Q: What is the starting design, and how does it sit on its target?

A: It is a nanobody against a nuclear transport factor 2 family protein from Mesorhizobium. All structures and binding outcomes here are computed, not measured.

Target: MDESCTWHTPGKSPIAGDYEGREATFGQFGRYGGETNGTFRADLLHVMASEDGRVVGVHRNTGERNGKRLDVLCCIVFDIKNGKVIDGREHFYDLYAWDAFWA

Starting nanobody: EVQLVESGGGLVQPGGSLRLSCAASGYTLSGKLLGWYRQAPGKGREFVAAIEPDGDTVYADSVKGRFTISRDNSKNTVYLQMNSLRAEDTAVYYCAAEVELFSAGFYWGQGTQVTVSS

Folding the sequences together gives this model.
């Protein structure tokens, strides 16, 4: 991750937002783990790249929280510069399920 | 089966030091983003430190200059050296290892308690 990387979580849940810098971005990843008591998983299914270095990772996101279960697919669009992620933007196949899980 | 096991926690006086270790089994840490997080009672899990595959390190502002993350790939282990400990550092400390490249998910350890009190 680049020092000035940005991370974007969509939706209207409490965890949605735009996170600037590595500390804020790593804080968001920690929130997924902490709010699910360590059950959050993002299992990579596919990686695709354009010739100009843009990468898309497709993941299966699973977890348990407050009696709810998450099982959704996510596409993350990454901008890469000099071998480092400078931007990550999450796009969920079912954003409604994502928002409901974190409500 | 992937397991991350933390050790080195305990009770320490303010100003003291502890060194946390996290050994992995069933998973190779080399080439992975590794980190330490902590969670105090009634609070969310907060970022403490991370070490990237290239060796670059990131610290939360609250621990900069006091904590040092390091790794030993030959022992499949990540460390957190904690110096100048304060009461507010009291928490359960969790190690984290990146599940896969281009992923927001971690494997988590079970946690080790660090208590700073006089």
């Amino acid at each position: 991750m680049d020092e000035s990387c940005t991370w974007h979580t969509p939706g209207k849940s409490p965890i949605a937002g735009d996170y600037e810098g590595r500390e804020a971005t790593f804080g968001q990843f920690g929130r997924y783990g902490g709010e699910t008591n360590g059950t959050f998983r993002a299992d990579l299914l596919h990686v695709m790249a354009s010739e100009d270095g843009r990468v898309v990772g497709v993941h299966r996101n699973t977890g348990e929280r407050n009696g709810k279960r998450l099982d959704v697919l996510c596409c993350i669009v990454f901008d890469i510069k000099n071998g480092k992620v400078i931007d990550g933007r999450e796009h969920f196949y079912d954003l409604y399920a994502w928002d409901a899980f974190w409500a | 089966e992937v397991q991350l096991v933390e050790s080195g926690g305990g009770l320490v006086q303010p100003g003291g030091s502890l060194r946390l270790s996290c050994a992995a089994s069933g998973y190779t840490l080399s080439g992975k983003l590794l980190g330490w997080y902590r969670q105090a009672p009634g609070k969310g899990r907060e970022f403490v430190a991370a070490i990237e595959p290239d060796g670059d390190t990131v610290y939360a502002d609250s621990v900069k200059g006091r904590f040092t993350i390091s790794r030993d790939n030959s022992k499949n282990t990540v460390y957190l050296q904690m110096n100048s400990l304060r009461a507010e550092d009291t928490a359960v400390y969790y190690c984290a290892a990146e599940v896969e490249l281009f992923s927001a998910g971690f494997y988590w350890g079970q946690g080790t308690q660090v208590t700073v009190s006089s």

Numbering runs sequentially along each chain, not by an antibody scheme. The binder's Leu33, Tyr37, Phe47, Ala50 and Val58 gather around helical target Phe26. Acidic CDR2 residues pair with target Arg22 and Lys84, while CDR3 sets Phe102 against hydrophobic strand residues and Ala104 against target Phe29 and Tyr32.

Q: Would a binder with Asp54Pro, Gly105Asn and Tyr107Lys be preferred over the start?

A: No, the start is predicted to bind better and remains the incumbent. Asn105 packs against target Arg41 and Ala42, but Pro54 forfeits the salt bridge to target Lys84, and Lys107 loses tyrosine's hydrogen bond and packing with Arg41. Those losses may outweigh the gain.

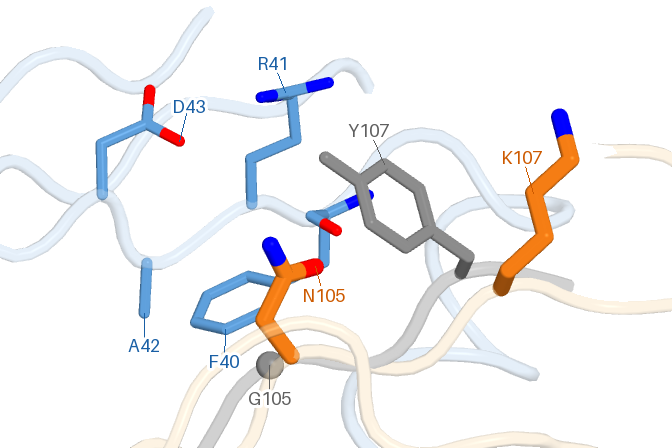
Gly105Asn and Tyr107Lys near target Arg41 and Ala42, with old side chains gray, new ones orange and target residues blue. Each close-up shows one of several predicted models, with close polar atoms joined by dashes; some don't hold up in repeat predictions, and the text doesn't count them.

Q: Phe102Tyr would impair recognition of the target. True?

A: Not true; predicted recognition improves greatly, making this the incumbent. The ring keeps target Phe78 and Val85 but leaves Val55, Ile80 and His59 for Met1, Trp7, Phe26 and Phe29. It also hydrogen-bonds to the backbone of target Met1, so the added hydroxyl plausibly helps seat it among these aromatics.

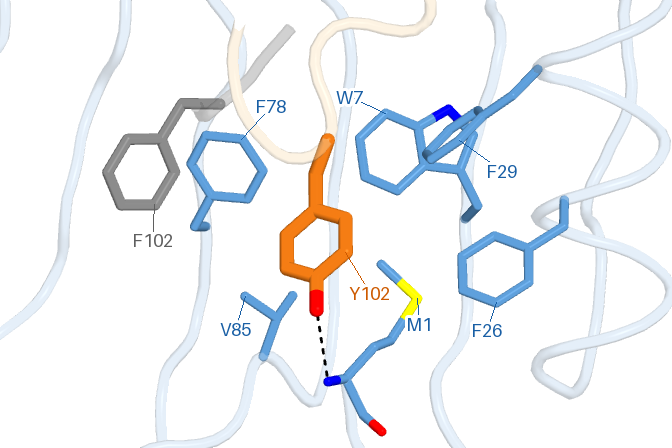
Phe102Tyr amid target Met1, Trp7, Phe26 and Phe29, with the old binder laid onto the new pose.

Q: How would Tyr59Asp, Tyr102Leu, Phe106Trp and Tyr107Ile affect complex formation?

A: It is predicted to be strongly disfavoured. Leu102 retains only target Phe78 from tyrosine's broad packing, though its backbone bonds to His59. Trp106 meets target Phe29 as before, Asp59 stays peripheral, and Ile107 has no stable partner. The lost packing is a suspect, but the trial doesn't isolate it.

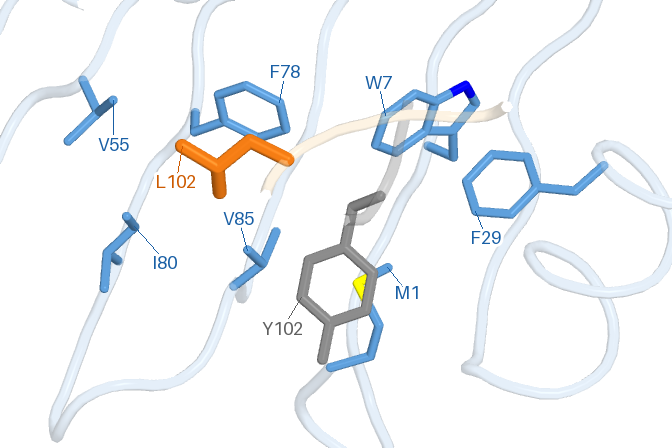
Tyr102Leu with target Met1, Trp7, Phe29 and Phe78.

Q: Is Glu98Gln positive, negative or null for affinity?

A: Negative, by prediction. Glu98 in CDR3 only grazes target Phe29, and the neutral amide makes no lasting contact. Binder Tyr102 also loses target Met1, suggesting an indirect effect on the loop.

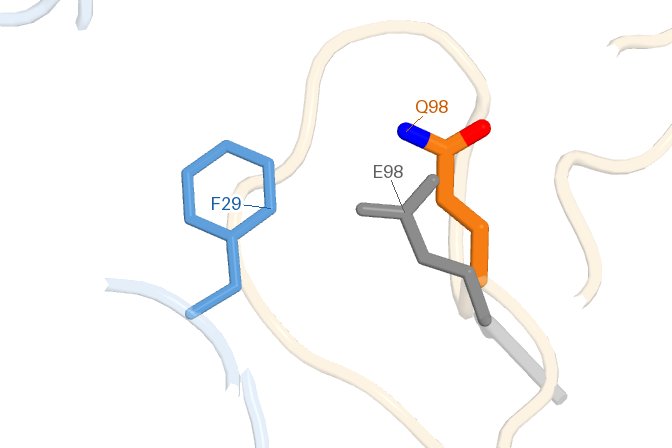
Glu98Gln beside target Phe29.

Q: Suppose someone swapped in Glu100Arg. Would that be an upgrade?

A: No, a predicted downgrade. Both side chains pack on target Leu44 despite their opposite charges. Binder Glu52 slips off target Phe26, but the contacts offer no clear explanation.

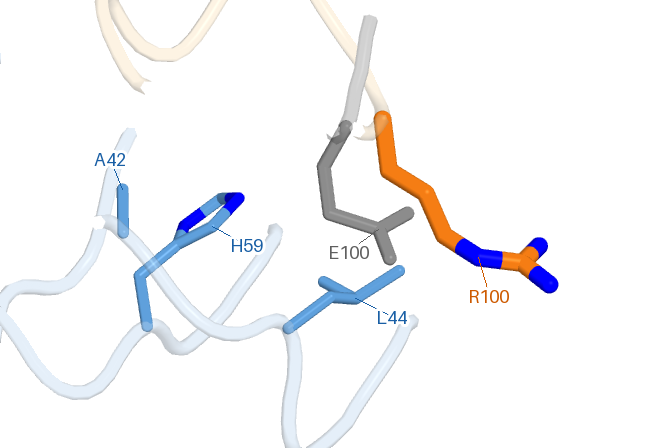
Glu100Arg near target Ala42, Leu44 and His59.

Q: What's the effect of Leu101Gln, Tyr102Phe and Ala104Trp on binding?

A: Negative, and the predicted drop is large. Phe102 returns to target Val55 and Ile80, while Trp104 takes over Met1, Trp7, Phe29 and Val85, previously tyrosine's partners. Gln101 stays marginal. Filling that patch with a bulky ring from another position apparently cannot replace the tyrosine arrangement.

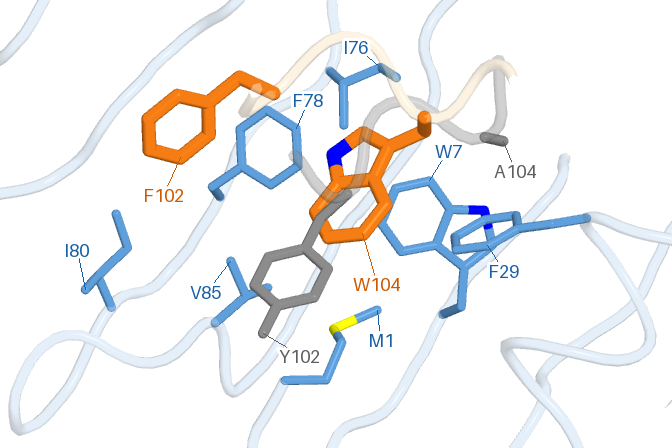
Tyr102Phe and Ala104Trp near target Trp7, Phe29 and Phe78, with the old binder laid onto the new pose.

Q: Would Leu33Ile, Glu52Leu, Thr57Arg and Leu101Tyr be preferred over the incumbent?

A: No, the incumbent is predicted to bind better. Ile33 keeps target Phe26, and Arg57 and Tyr101 hardly reach the target. Leu52 preserves packing but cannot make glutamate's salt bridge to target Arg22 or hydrogen bond to Met1. Binder Tyr102 also loses target Met1 and Trp7, so several causes are possible.

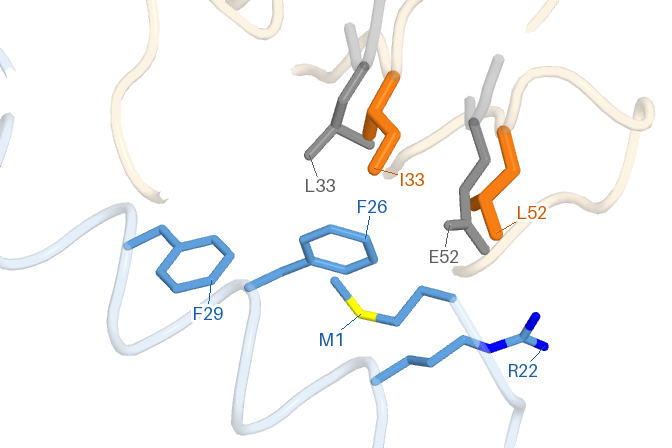
Glu52Leu and Leu33Ile near target Met1, Arg22 and Phe26.

Q: True or false: Leu101Glu, Ala104Pro and Gly105Ser would impair recognition.

A: False; predicted recognition improves, and all are carried forward. Pro104 keeps alanine's partners, target Phe29 and Tyr32, and adds Trp7, Ala42 and Ile76. Where glycine only brushed the target, Ser105 packs on Phe40, Arg41 and Ala42 and hydrogen-bonds to the Ala42 backbone. Glu101 remains peripheral, and binder Tyr102 gives up its bond to target Met1. A snugger, stiffer CDR3 is a reasonable inference, though credit is shared.

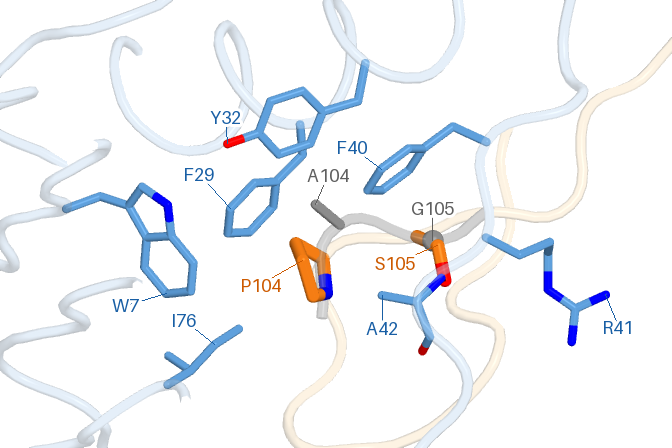
Ala104Pro and Gly105Ser among target Trp7, Phe29, Tyr32 and Ala42.

Q: Predict the outcome of Asp54Pro, Val58Thr and Tyr107Ala on complex formation.

A: It is predicted to be disfavoured. Thr58 keeps valine's packing and adds a hydrogen bond to target Arg22. However, Ala107 no longer rests on target Arg41, and Pro54 loses target Lys84, although binder Asp56 picks up that salt bridge. As in the first trial, positions 54 and 107 change together, so their costs are inseparable.

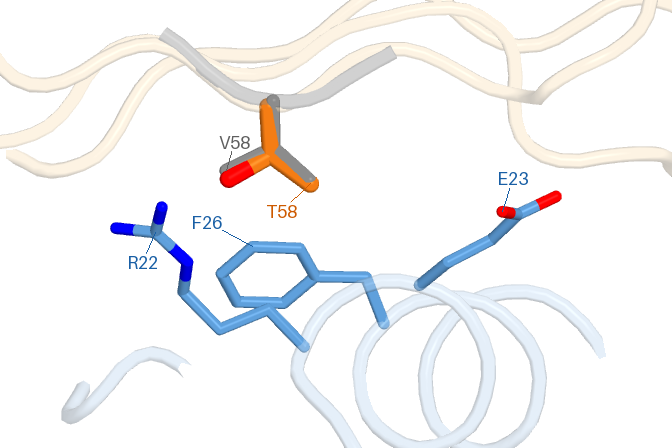
Val58Thr near target Arg22, Glu23 and Phe26.

Q: Rate Leu33Tyr as positive, negative or null for affinity.

A: Negative, most likely. Either CDR1 side chain packs on target Phe26, so the larger ring earns no new partner, and binder Asp61 loses its backbone hydrogen bond to target Glu23. Leucine may simply fit this crowded spot better.

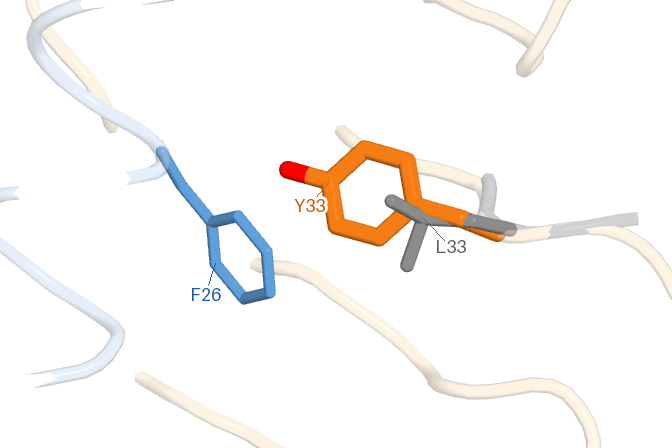
Leu33Tyr against target Phe26.

Q: Would combining Leu33Tyr, Tyr102Phe and Ser105Arg be an upgrade?

A: No, a large predicted downgrade. Tyr33 still meets target Phe26, and Phe102 matches tyrosine's current contacts with target Val55, Phe78 and His59. Arg105 gains a salt bridge to target Asp43, but loses Phe40 and the Ala42 hydrogen bond and brings positive charge beside Arg41. That poor trade may explain why this fares worse than Leu33Tyr alone.

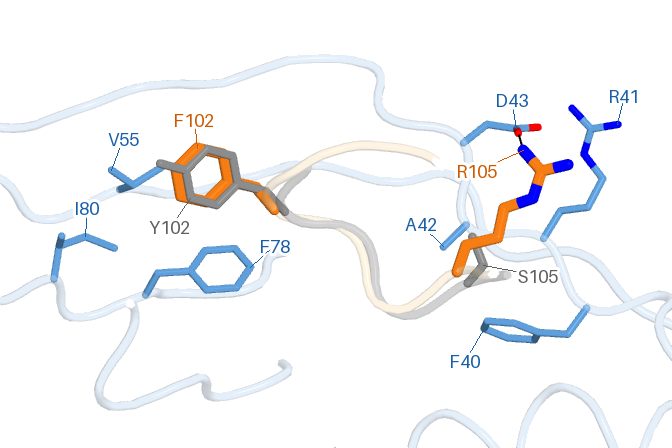
Tyr102Phe and Ser105Arg near target Arg41, Asp43 and Phe78.

Q: What's the verdict on Glu52Leu, Val58Ser, Glu100Arg and Tyr102Leu?

A: Positive, as predicted binding goes, and this becomes the incumbent. Leu52 trades polar bonds for packing on target Arg22 and Phe26, while Ser58 trades packing for a hydrogen bond to Arg22. Binder Thr57 also bonds to Arg22, and binder Lys64 pairs with target Glu23. Arg100 keeps target Leu44, losing a backbone bond to it but removing a like-charge pairing with Asp43. Leu102 holds target Phe78 and His59.

Glu52Leu, Glu100Arg and Tyr102Leu all appeared in losing trials, so context evidently matters. Perhaps a large residue 102 is less necessary once Pro104 covers target Trp7.

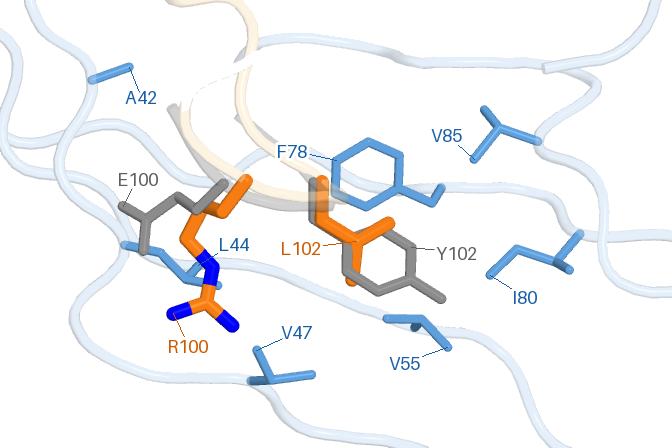
Tyr102Leu and Glu100Arg near target Leu44, Val55 and Phe78.

Q: Would Asp56Tyr, Phe106Val and Tyr107Arg engage the target better than the incumbent?

A: No, the incumbent is predicted to bind far better. Tyr56 abandons the salt bridge to target Arg22, and Arg107 finds no partner. Val106 touches target Phe26 and Gly30 as well as Phe29, but the whole pose shifts, pulling framework Tyr37 off target Phe26 and Phe47 off target Glu23. Disturbing that footing probably outweighs the new contacts.

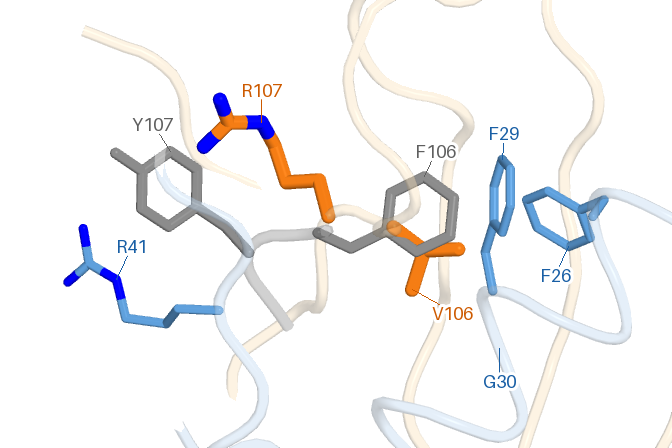
Phe106Val and Tyr107Arg with target Phe26, Phe29, Gly30 and Arg41.

Q: Ala50Tyr, Val99Tyr, Pro104Val and Tyr107Ala would impair recognition. True?

A: True, predicted recognition is severely impaired. Tyr50 meets target Glu23 instead of Phe26, binder Phe47 and Leu52 lose Phe26 too, and binder Asp56 loses its salt bridge. This suggests crowding where alanine fitted. Val104 exchanges target Ala42 and Ile76 for Phe40, while Tyr99 and Ala107 make no sustained contact.

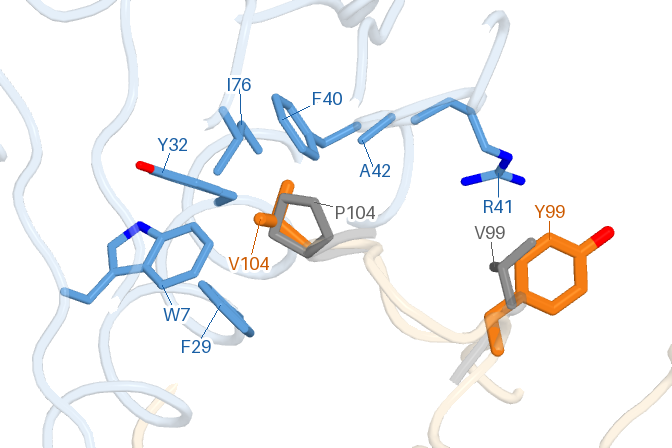
Pro104Val and Val99Tyr with target Trp7, Phe29, Tyr32 and Phe40.

Q: What should Leu52Pro, Pro104Lys and Phe106Tyr do to complex formation?

A: The prediction is that they disfavour it. Pro52 loses leucine's packing on target Arg22 and Phe26. Lys104 reaches target Asn61 and Glu90 with a hydrogen bond and a salt bridge, but leaves Trp7 and Ile76. Tyr106 keeps target Phe29 and adds a backbone bond to Arg41. The polar gains may not repay the lost packing and the cost of burying a charge.

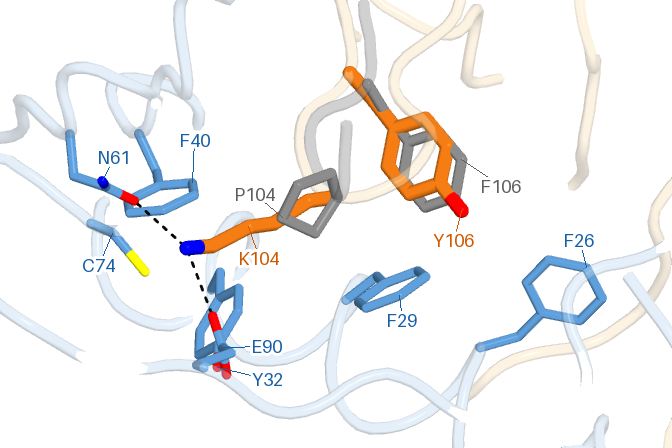
Pro104Lys and Phe106Tyr near target Phe29, Asn61 and Glu90.

Q: How do Asp56Asn, Ser58Thr, Pro104Ile and Tyr107Phe rate for affinity?

A: Negative, according to the predictions. Ile104 retains all of proline's partners and adds target Phe40, Thr58 keeps the bond to target Arg22, and Phe107 stays marginal. But neutral Asn56 cannot form the Arg22 salt bridge, and binder Lys64 loses target Glu23. Lost charge pairing or lost proline rigidity could be responsible.

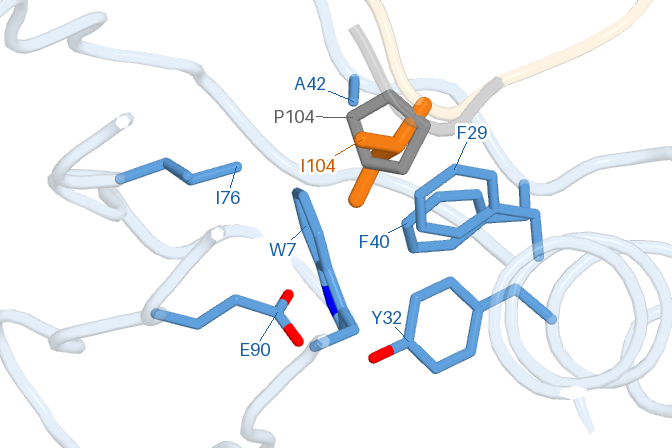
Pro104Ile among target Trp7, Phe29, Tyr32 and Ile76.

Q: Which design comes out best overall?

A: The one from the twelfth trial, predicted to bind far better than the start, with a confidently modelled interface. It carries Glu52Leu, Val58Ser, Glu100Arg, Leu101Glu, Phe102Leu (by way of tyrosine), Ala104Pro and Gly105Ser.

Final nanobody: EVQLVESGGGLVQPGGSLRLSCAASGYTLSGKLLGWYRQAPGKGREFVAAILPDGDTSYADSVKGRFTISRDNSKNTVYLQMNSLRAEDTAVYYCAAEVRELSPSFYWGQGTQVTVSS

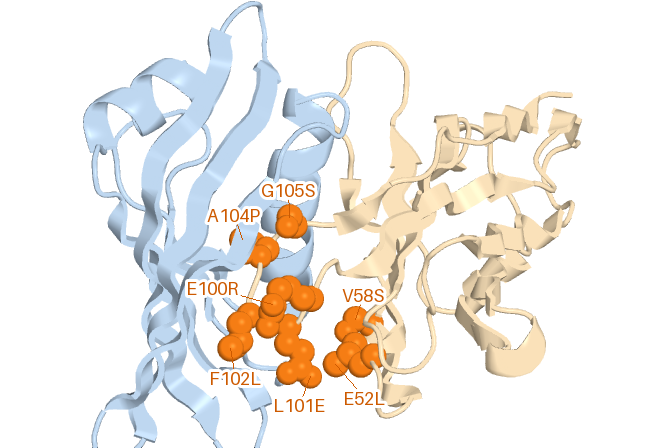
The final complex, with the target pale blue, the binder pale orange and side chains that differ from the start as orange spheres.

Q: So what does this target want from a binder?

A: The predictions favour close packing around target Phe26, from binder Leu33, Tyr37, Phe47, a small Ala50 and Leu52. Beside it, they favour acidic binder residues at 54 and 56 for target Lys84 and Arg22, and a hydroxyl at 58 for Arg22.

In CDR3, they favour compact Pro104 against target Trp7, Phe29 and Tyr32, small polar Ser105 at the target Ala42 backbone, and Phe106 on Phe29. Binder position 102 needs to pack on target Phe78: tyrosine beats phenylalanine in the starting loop, and leucine serves in the final one.

Designs fare worse with bulky rings at binder positions 33, 50 or 104, positive charge at 104 or 105, proline at 52 or 54, or the loss of Asp56, Glu98 or Tyr107. Most of these substitutions come in groups, so the predictions support the combinations more firmly than any single rule.